# Sequence Variation in a Two-Helix Minibinder Against a Phage Tail Protein

The target is a phage tail protein, possibly a single domain of a longer chain. Tail proteins belong to the apparatus with which a bacteriophage engages its host. No measured affinities underlie the outcomes in this section; they are computed predictions, as are the structures.

Target sequence: MAKKKPDLRALALAPNAGFRSKTVTVPEWGDVTVTLREPSAEAWGHWQAMTLPKEGEEDTTLSIAEKTHRNIRGDVVLFIDVLRDENGDPVFTEDDIDTVADIYGPVHSRLLHQALELMASQADAEKK

Starting design, a minibinder of 63 residues: SEDLSPEEKEFQLDEAREEIAVIRRIIERLEKDGGPNDDGLYFLRSLAPAAEEYVEDLEKELQ

This is the structural model for those sequences.
């Protein structure tokens, strides 16, 4: 008869309830629709641990290949966190980092950057 | 070996420059508007210098 309405607790606990997000279409992937959300603090923490010098250490010397490998994996950690299916569920998990890193390219980078733009979505010029 | 080819270095340089431009644009907007996402600004400010150092290293390798 009447649909059951979700309670406030269920709405507030939904996986993406605390994040800005948007739906995009990906032409290169056959026009699939995905949800992008801004990165979580946990993902930024993993990114930081992977890409920045550890506490008390100087990042002395890595080869360009090592820096490239590290930087791609940092981007992938963020990308996996921001890429969601239509239900808001992750498409990839941390077990997929190496697999995604092997194929990470301009389309993935574009999607990550679109997700990063959400961080500034309410900081536009209307707040003078 | 694990050395990048010149073609791969140029590709990575182009990608890194584009990412820096995106990050700088987001930082500029957040700083101008004083947005509510202060924790995000902290992380973006950490990312930008690391990315710029990487670009400098790639440029040196390709000169």
């Amino acid at each position: 008869m009447a649909k059951k309405k979700p309670d406030l607790r269920a709405l507030a606990l939904a996986p993406n309830a605390g994040f800005r997000s948007k739906t995009v279409t990906v032409p290169e992937w056959g026009d699939v629709t995905v949800t992008l959300r801004e990165p979580s603090a946990e993902a930024w923490g993993h990114w930081q641990a992977m890409t920045l010098p550890k506490e008390g250490e100087e990042d002395t010397t890595l080869s360009i290949a090592e820096k490239t490998h590290r930087n791609i994996r940092g981007d992938v950690v963020l990308f996996i966190d921001v890429l969601r299916d239509e239900n808001g569920d992750p498409v990839f998990t941390e077990d997929d980092i190496d697999t995604v890193a092997d194929i990470y390219g301009p389309v993935h980078s574009r999607l990550l950057h679109q997700a990063l733009e959400l961080m500034a979505s309410q900081a536009d010029a209307e707040k003078k | 070996s694990e050395d990048l080819s010149p073609e791969e270095k140029e590709f990575q340089l182009d990608e890194a420059r584009e990412e820096i431009a995106v990050i700088r644009r987001i930082i500029e907007r957040l700083e101008k508007d004083g947005g509510p996402n202060d924790d995000g600004l902290y992380f973006l400010r950490s990312l930008a210098p690391a990315a710029e150092e990487y670009v400098e290293d790639l440029e040196k390798e390709l000169q």

The binder sits on a largely helical surface of the target through two helices and a short N-terminal loop. In the loop, Leu4 packs against the target's Ile64, Ala65 and Thr68. Along the first helix, Phe11 meets Pro106, Val22 lies against His113, and Arg25 forms a salt bridge with Glu117. Glu19 hydrogen-bonds to His113, although it also lies close to the like-charged Asp75. The second helix brings Phe43, Leu44 and Leu47 to the target's Trp44, with Leu47 also reaching Trp47. Further along, Tyr54 contacts Lys67 and Thr68, Asp57 pairs with Lys67, and Leu58 and Glu61 rest on Ile64. Each mutant below is compared with the template, meaning the best design found up to that point.

## 1. Aspartate 33 to glutamine with leucine 47 to phenylalanine

The first mutant carries two substitutions. Asp33, near the end of the first helix, has no steady contact with the target, whereas Leu47, in the second helix, packs on the target's Trp44 and Trp47. Relative to the template, the double mutant is predicted to bind better, and both substitutions are carried forward. Gln33 now hydrogen-bonds to the backbone of the target's Ala120, and Phe47 keeps both tryptophan contacts. An aromatic ring plausibly suits a tryptophan-rich surface, but the pair does not show which substitution matters.

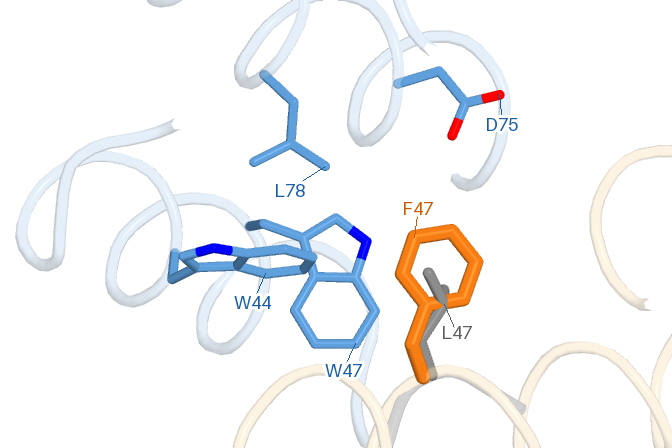
Leucine 47 to phenylalanine, with the old side chain in gray, the new one in orange and the target's Trp44, Trp47, Asp75 and Leu78 in blue. The close-ups each come from a single predicted structure, whose polar contacts are dashed; some don't hold up in repeat predictions, and the text doesn't count them.

## 2. Phenylalanine 11 to leucine with leucine 58 to tryptophan

Phe11, in the first helix, packs on the target's Pro106. Leu58, in the second, packs on Ile64. With leucine at 11 and tryptophan at 58, the mutant is predicted to underperform the template by a wide margin, and the template stands. The model does not place this mutant reliably, so its contacts cannot be read. Loss of the ring at 11 and added bulk at 58 are both possible causes, and the result does not separate them.

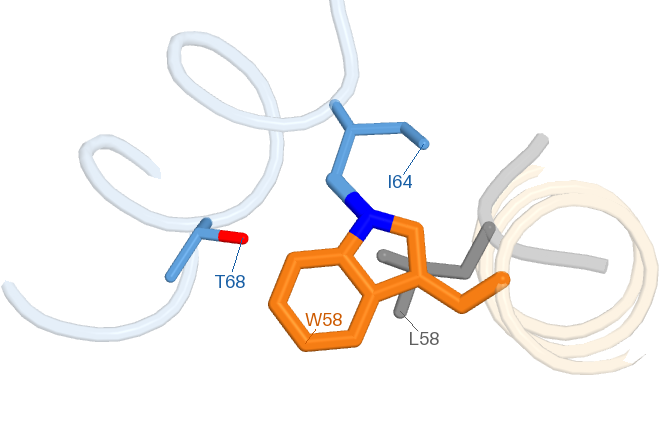
Leucine 58 to tryptophan, shown with the target's Ile64 and Thr68.

## 3. Phenylalanine 43 to histidine

Phe43, near the start of the second helix, packs on the target's Trp44. As long as histidine replaces it, the binder is expected to track the template closely, so the template is unchanged. His43 still packs on Trp44. Histidine is smaller and more polar than phenylalanine but also aromatic, which may be why the exchange is predicted to cost so little.

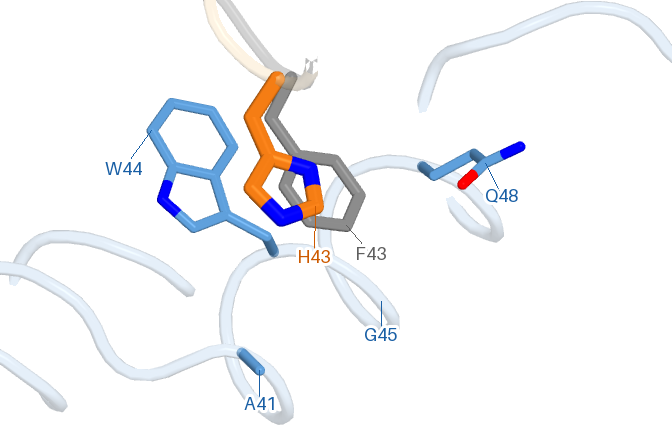
Phenylalanine 43 to histidine, shown with the target's Ala41, Trp44, Gly45 and Gln48.

## 4. Aspartate 57 to phenylalanine

Asp57, in the second helix, forms a salt bridge with the target's Lys67. Relative to the template, the phenylalanine mutant is predicted to bind worse, and the substitution is dropped. Phe57 packs on Ile64 and Lys67, and Phe47 gains a contact with Leu78, while Ser46 loses Trp47. The added nonpolar contact apparently does not repay the loss of a negative charge facing a lysine.

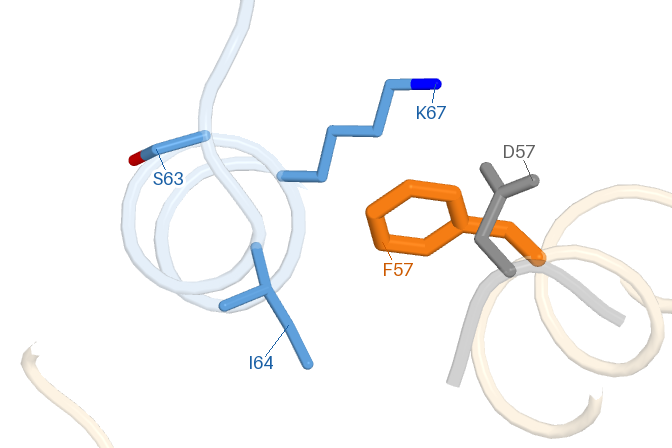
Aspartate 57 to phenylalanine, shown with the target's Ser63, Ile64 and Lys67.

## 5. Phenylalanine 43 to valine

Position 43 is varied again, this time replacing the ring that packs on the target's Trp44 with a small aliphatic side chain. With valine in place, the binder is predicted to fall far below the template, which is retained. Val43 still touches Trp44, but Gln33 loses its hydrogen bond to the backbone of Ala120 and Ser46 its contact with Trp47. Since histidine is tolerated here, the likely deficit is the aromatic ring rather than contact as such.

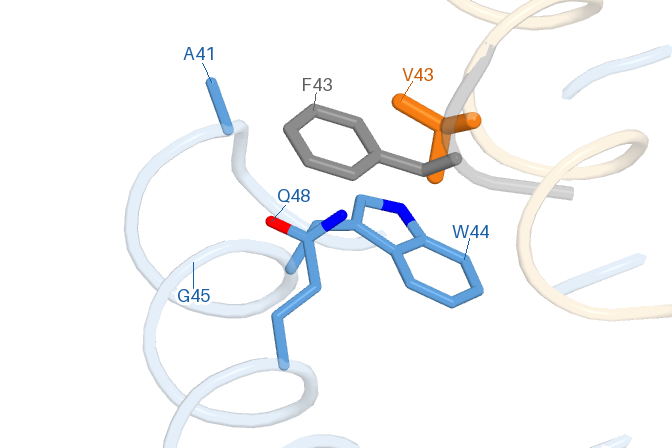
Phenylalanine 43 to valine, shown with the target's Ala41, Trp44, Gly45 and Gln48.

## 6. Leucine 4 to isoleucine with phenylalanine 11 to leucine

Leu4, in the N-terminal loop, packs on the target's Ile64, Ala65 and Thr68, and Phe11 packs on Pro106. As long as both substitutions are included, the binder is expected to underperform the template heavily, and neither is kept. Again the modelled pose is too uncertain for its contacts to be interpreted. Leucine at 11 is common to this mutant and the earlier failing pair, which raises suspicion about losing the ring, but it has not been tested alone.

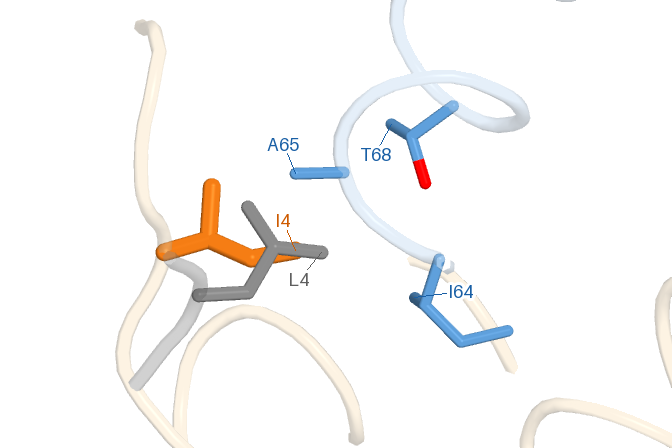
Leucine 4 to isoleucine, with the variant laid onto the earlier design's pose and the target's Ile64, Ala65 and Thr68 drawn.

## 7. Glutamate 61 to alanine

Glu61 lies near the end of the second helix and packs on the target's Ile64. Relative to the template, the alanine mutant is predicted to bind about equally well, so the template stays as it is. Ala61 makes only marginal contact with Ile64, and Leu58 loses its packing there too, while Phe43 gains Gln48. The glutamate side chain therefore seems to contribute little to predicted binding.

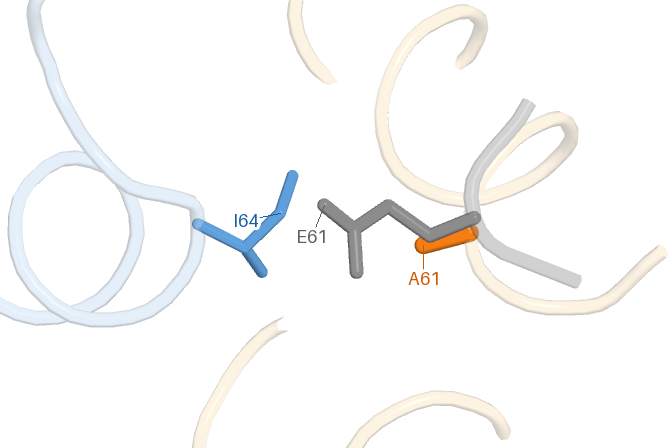
Glutamate 61 to alanine, shown with the target's Ile64.

## 8. Glutamine 12 to leucine with glutamate 61 to methionine

Gln12, in the first helix, packs on the target's Thr68, and Glu61 packs on Ile64. With leucine at 12 and methionine at 61, the binder is predicted to do worse than the template, and both changes are set aside. Each new side chain keeps its predecessor's contact, but Leu4 loses Ala65, Ser46 loses Trp47, and Tyr54 exchanges Lys67 for Asn71. Both substitutions replace a polar side chain with a nonpolar one, and the cost cannot be assigned to either.

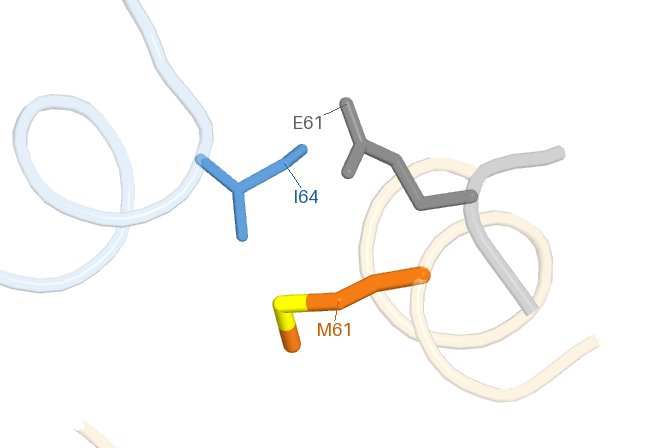
Glutamate 61 to methionine, shown with the target's Ile64.

## 9. Valine 22 to serine

Val22, midway along the first helix, packs on the target's His113. As long as serine takes its place, the binder is expected to underperform the template, which remains in use. Ser22 scarcely reaches His113, and neighbouring Glu19 loses its hydrogen bond to the same histidine. The smaller, more polar side chain probably leaves this contact underfilled.

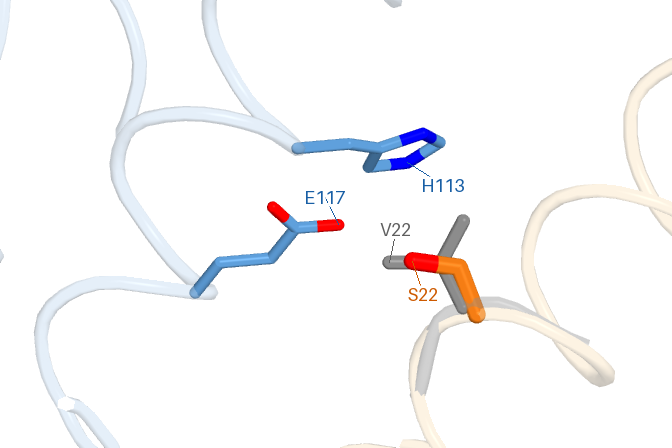
Valine 22 to serine, shown with the target's His113 and Glu117.

## 10. Leucine 4 to lysine

Here the loop residue that packs on the target's Ile64, Ala65 and Thr68 is changed alone, and a positive charge replaces a nonpolar side chain. Relative to the template, the lysine mutant is predicted to bind much worse, and it is discarded. Lys4 holds no steady contact with the target, and Gln12 loses Thr68. New contacts from Phe43, Ala50 and Tyr54 apparently do not compensate. A charged side chain is probably a poor substitute for leucine beside isoleucine and alanine.

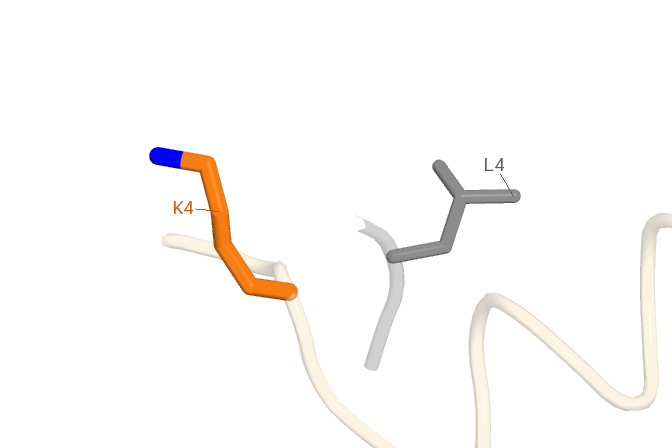
Leucine 4 to lysine, with the old binder laid onto the new pose; no target residue is close enough to be drawn.

## 11. Glutamate 61 to leucine

Glu61, which rests on the target's Ile64, is now replaced by leucine with no accompanying change. With this substitution in place, the binder is predicted to lose heavily to the template, which is kept. Leu61 still packs on Ile64, and Tyr54 even gains Asn71, so the contacts do not explain the drop. The tolerance of alanine suggests that losing the negative charge is not enough to account for it.

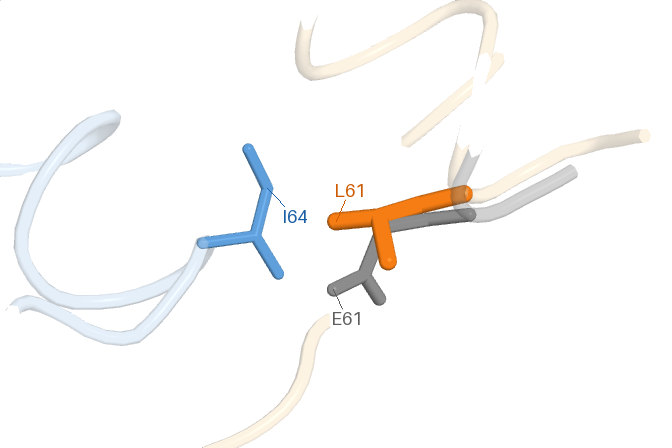
Glutamate 61 to leucine, shown with the target's Ile64.

## 12. Serine 1 to alanine with glutamate 15 to leucine

Ser1, at the N-terminus, makes slight contact with the target's Ser63 and Ala65. Glu15, in the first helix, does no more against Pro106 and Ser109. As long as both substitutions are present, the binder is expected to trail the template, so neither is adopted. Ala1 retains only a faint contact with Ala65, whereas Leu15 packs on Pro106, and Phe43 and Tyr54 also gain contacts. The extra packing brings no predicted benefit, and the contacts offer no clear reason.

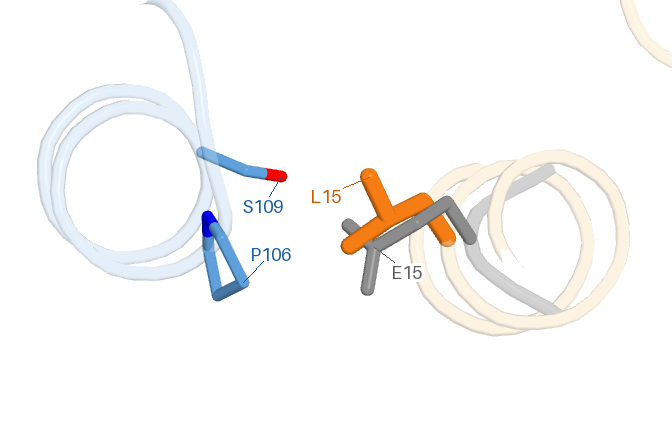
Glutamate 15 to leucine, shown with the target's Pro106 and Ser109.

## 13. Proline 49 to glycine

Pro49 lies in the second helix and has no steady contact with the target. Relative to the template, the glycine mutant is predicted to bind better, and the substitution joins glutamine 33 and phenylalanine 47 in a new template. Gly49 touches nothing on the target either, but Phe47 now also packs on Leu78. Glycine is more flexible than proline, which may let the helix settle differently. That is tentative, since the same Leu78 contact appeared in the phenylalanine 57 mutant, which was predicted to be weaker.

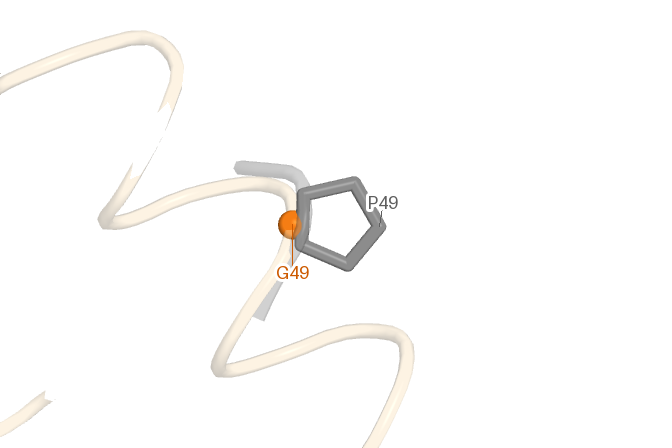
Proline 49 to glycine; no target residue is close enough to be drawn.

## 14. Glutamine 33 to alanine

Gln33 hydrogen-bonds to the backbone of the target's Ala120. With alanine in place, the binder is predicted to match the template, which is left unchanged. Ala33 has no steady contact, so the hydrogen bond is lost at no predicted cost. It is probably a minor contributor at most.

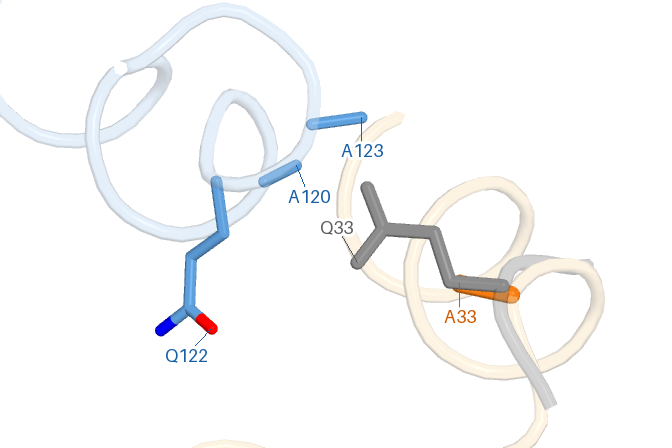
Glutamine 33 to alanine, shown with the target's Ala120, Gln122 and Ala123.

## 15. Leucine 58 to tyrosine

Leu58 packs on the target's Ile64. As long as tyrosine replaces it, the binder is expected to stay level with the template, and leucine is retained. Tyr58 keeps the Ile64 contact, although Leu4 loses Ile64 and Ala65 and Gln12 loses Thr68. The larger aromatic side chain seems acceptable, with its own packing perhaps offsetting those losses.

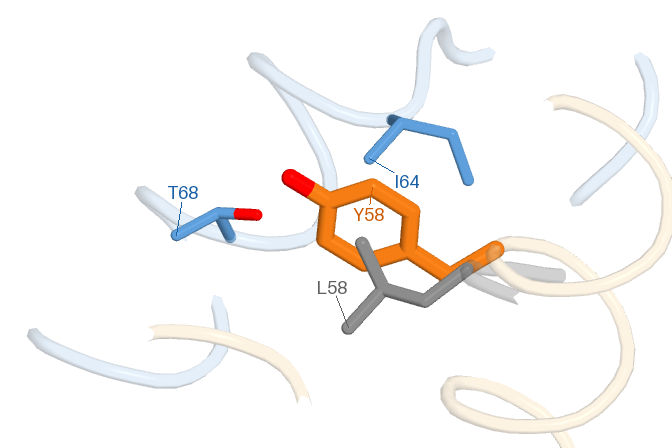
Leucine 58 to tyrosine, shown with the target's Ile64 and Thr68.

## 16. Phenylalanine 43 to histidine in the current template

The earlier histidine substitution is repeated with glycine now at 49; Phe43 again packs on the target's Trp44. Relative to the template, this mutant is predicted to bind about the same, and phenylalanine stays. His43 keeps Trp44 and Ala50 gains Trp47, while Arg25 loses its salt bridge with Glu117 and Tyr42 its hydrogen bond to Gln48. Retaining an aromatic ring again appears sufficient.

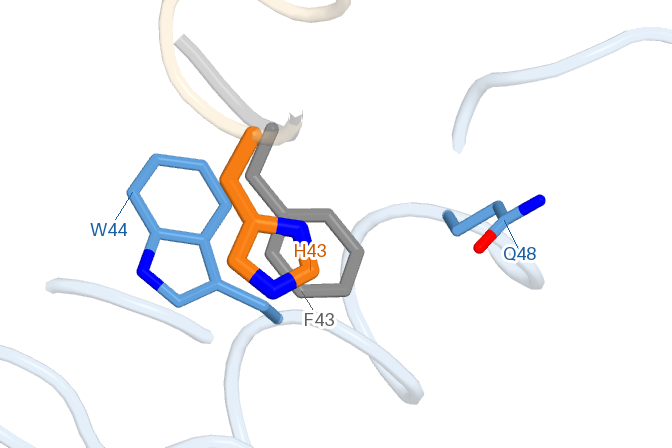
Phenylalanine 43 to histidine, shown with the target's Trp44 and Gln48.

## 17. Aspartate 3 to proline

Asp3, in the N-terminal loop, only grazes the target's Ser63 and Ala65. With proline in place, the binder is predicted to perform on a par with the template, which does not change. Pro3 has no steady contact, and little was there to lose.

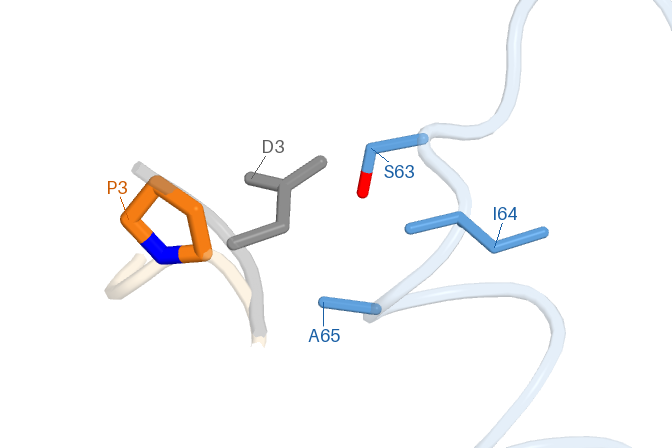
Aspartate 3 to proline, shown with the target's Ser63, Ile64 and Ala65.

## 18. Leucine 30 to isoleucine

Leu30, towards the end of the first helix, packs on the target's Ala120. As long as isoleucine takes its place, the binder is expected to follow the template closely, and leucine is kept. Ile30 preserves the Ala120 contact, and Gln33 gains one with Asp124. The two side chains are equal in size and similarly nonpolar, which fits the small effect.

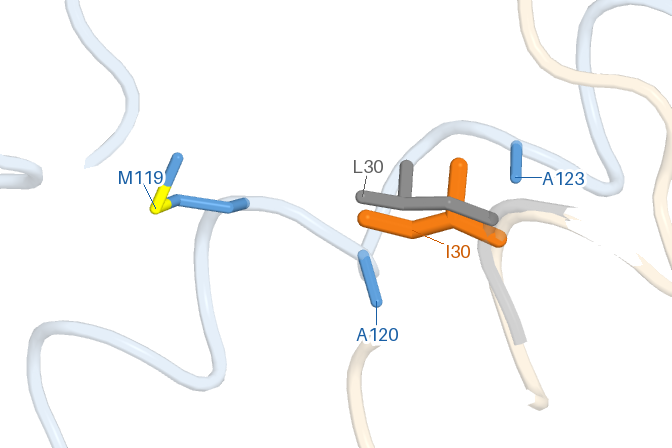
Leucine 30 to isoleucine, shown with the target's Met119, Ala120 and Ala123.

## The final design and what the target favours

The best design overall is the template established by the glycine 49 mutant. It differs from the starting design by glutamine 33, phenylalanine 47 and glycine 49, and it is predicted to bind better than that design.

Final design: SEDLSPEEKEFQLDEAREEIAVIRRIIERLEKQGGPNDDGLYFLRSFAGAAEEYVEDLEKELQ

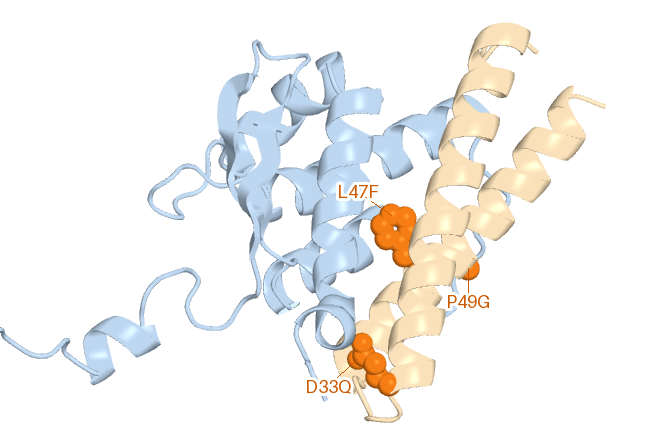
The whole final complex, with the target in pale blue, the binder in pale orange and the side chains that differ from the start as orange spheres.

The predictions favour an aromatic side chain at binder position 43, against the target's Trp44: phenylalanine and histidine are expected to perform alike, and valine far worse. Phenylalanine at 47 also seems to suit the tryptophan surface, though it arrived together with glutamine 33. The later loss of that glutamine's hydrogen bond made no predicted difference, which leans the credit towards position 47 without settling it.

At position 4, the surface around Ile64 and Ala65 appears to call for a nonpolar side chain, and lysine should be avoided. Position 22 favours valine over serine against His113, and position 57 favours a negative charge facing Lys67. Phenylalanine at 11 is best left alone, because both mutants lacking it fared badly in the predictions, though always with a second change.

Additional greasy surface is no reliable gain. At position 61, alanine is tolerated but leucine is strongly disfavoured, and methionine did poorly alongside a change at 12. Leucine at 15, paired with alanine at 1, did not help either. Positions 3, 30 and 33 tolerate the single changes tried, as does 58 with tyrosine. Glycine at 49 suggests that a residue without target contact can still matter. Other apparent anchors, including Arg25 and Tyr54, were never varied, so their importance rests on modelled contacts alone.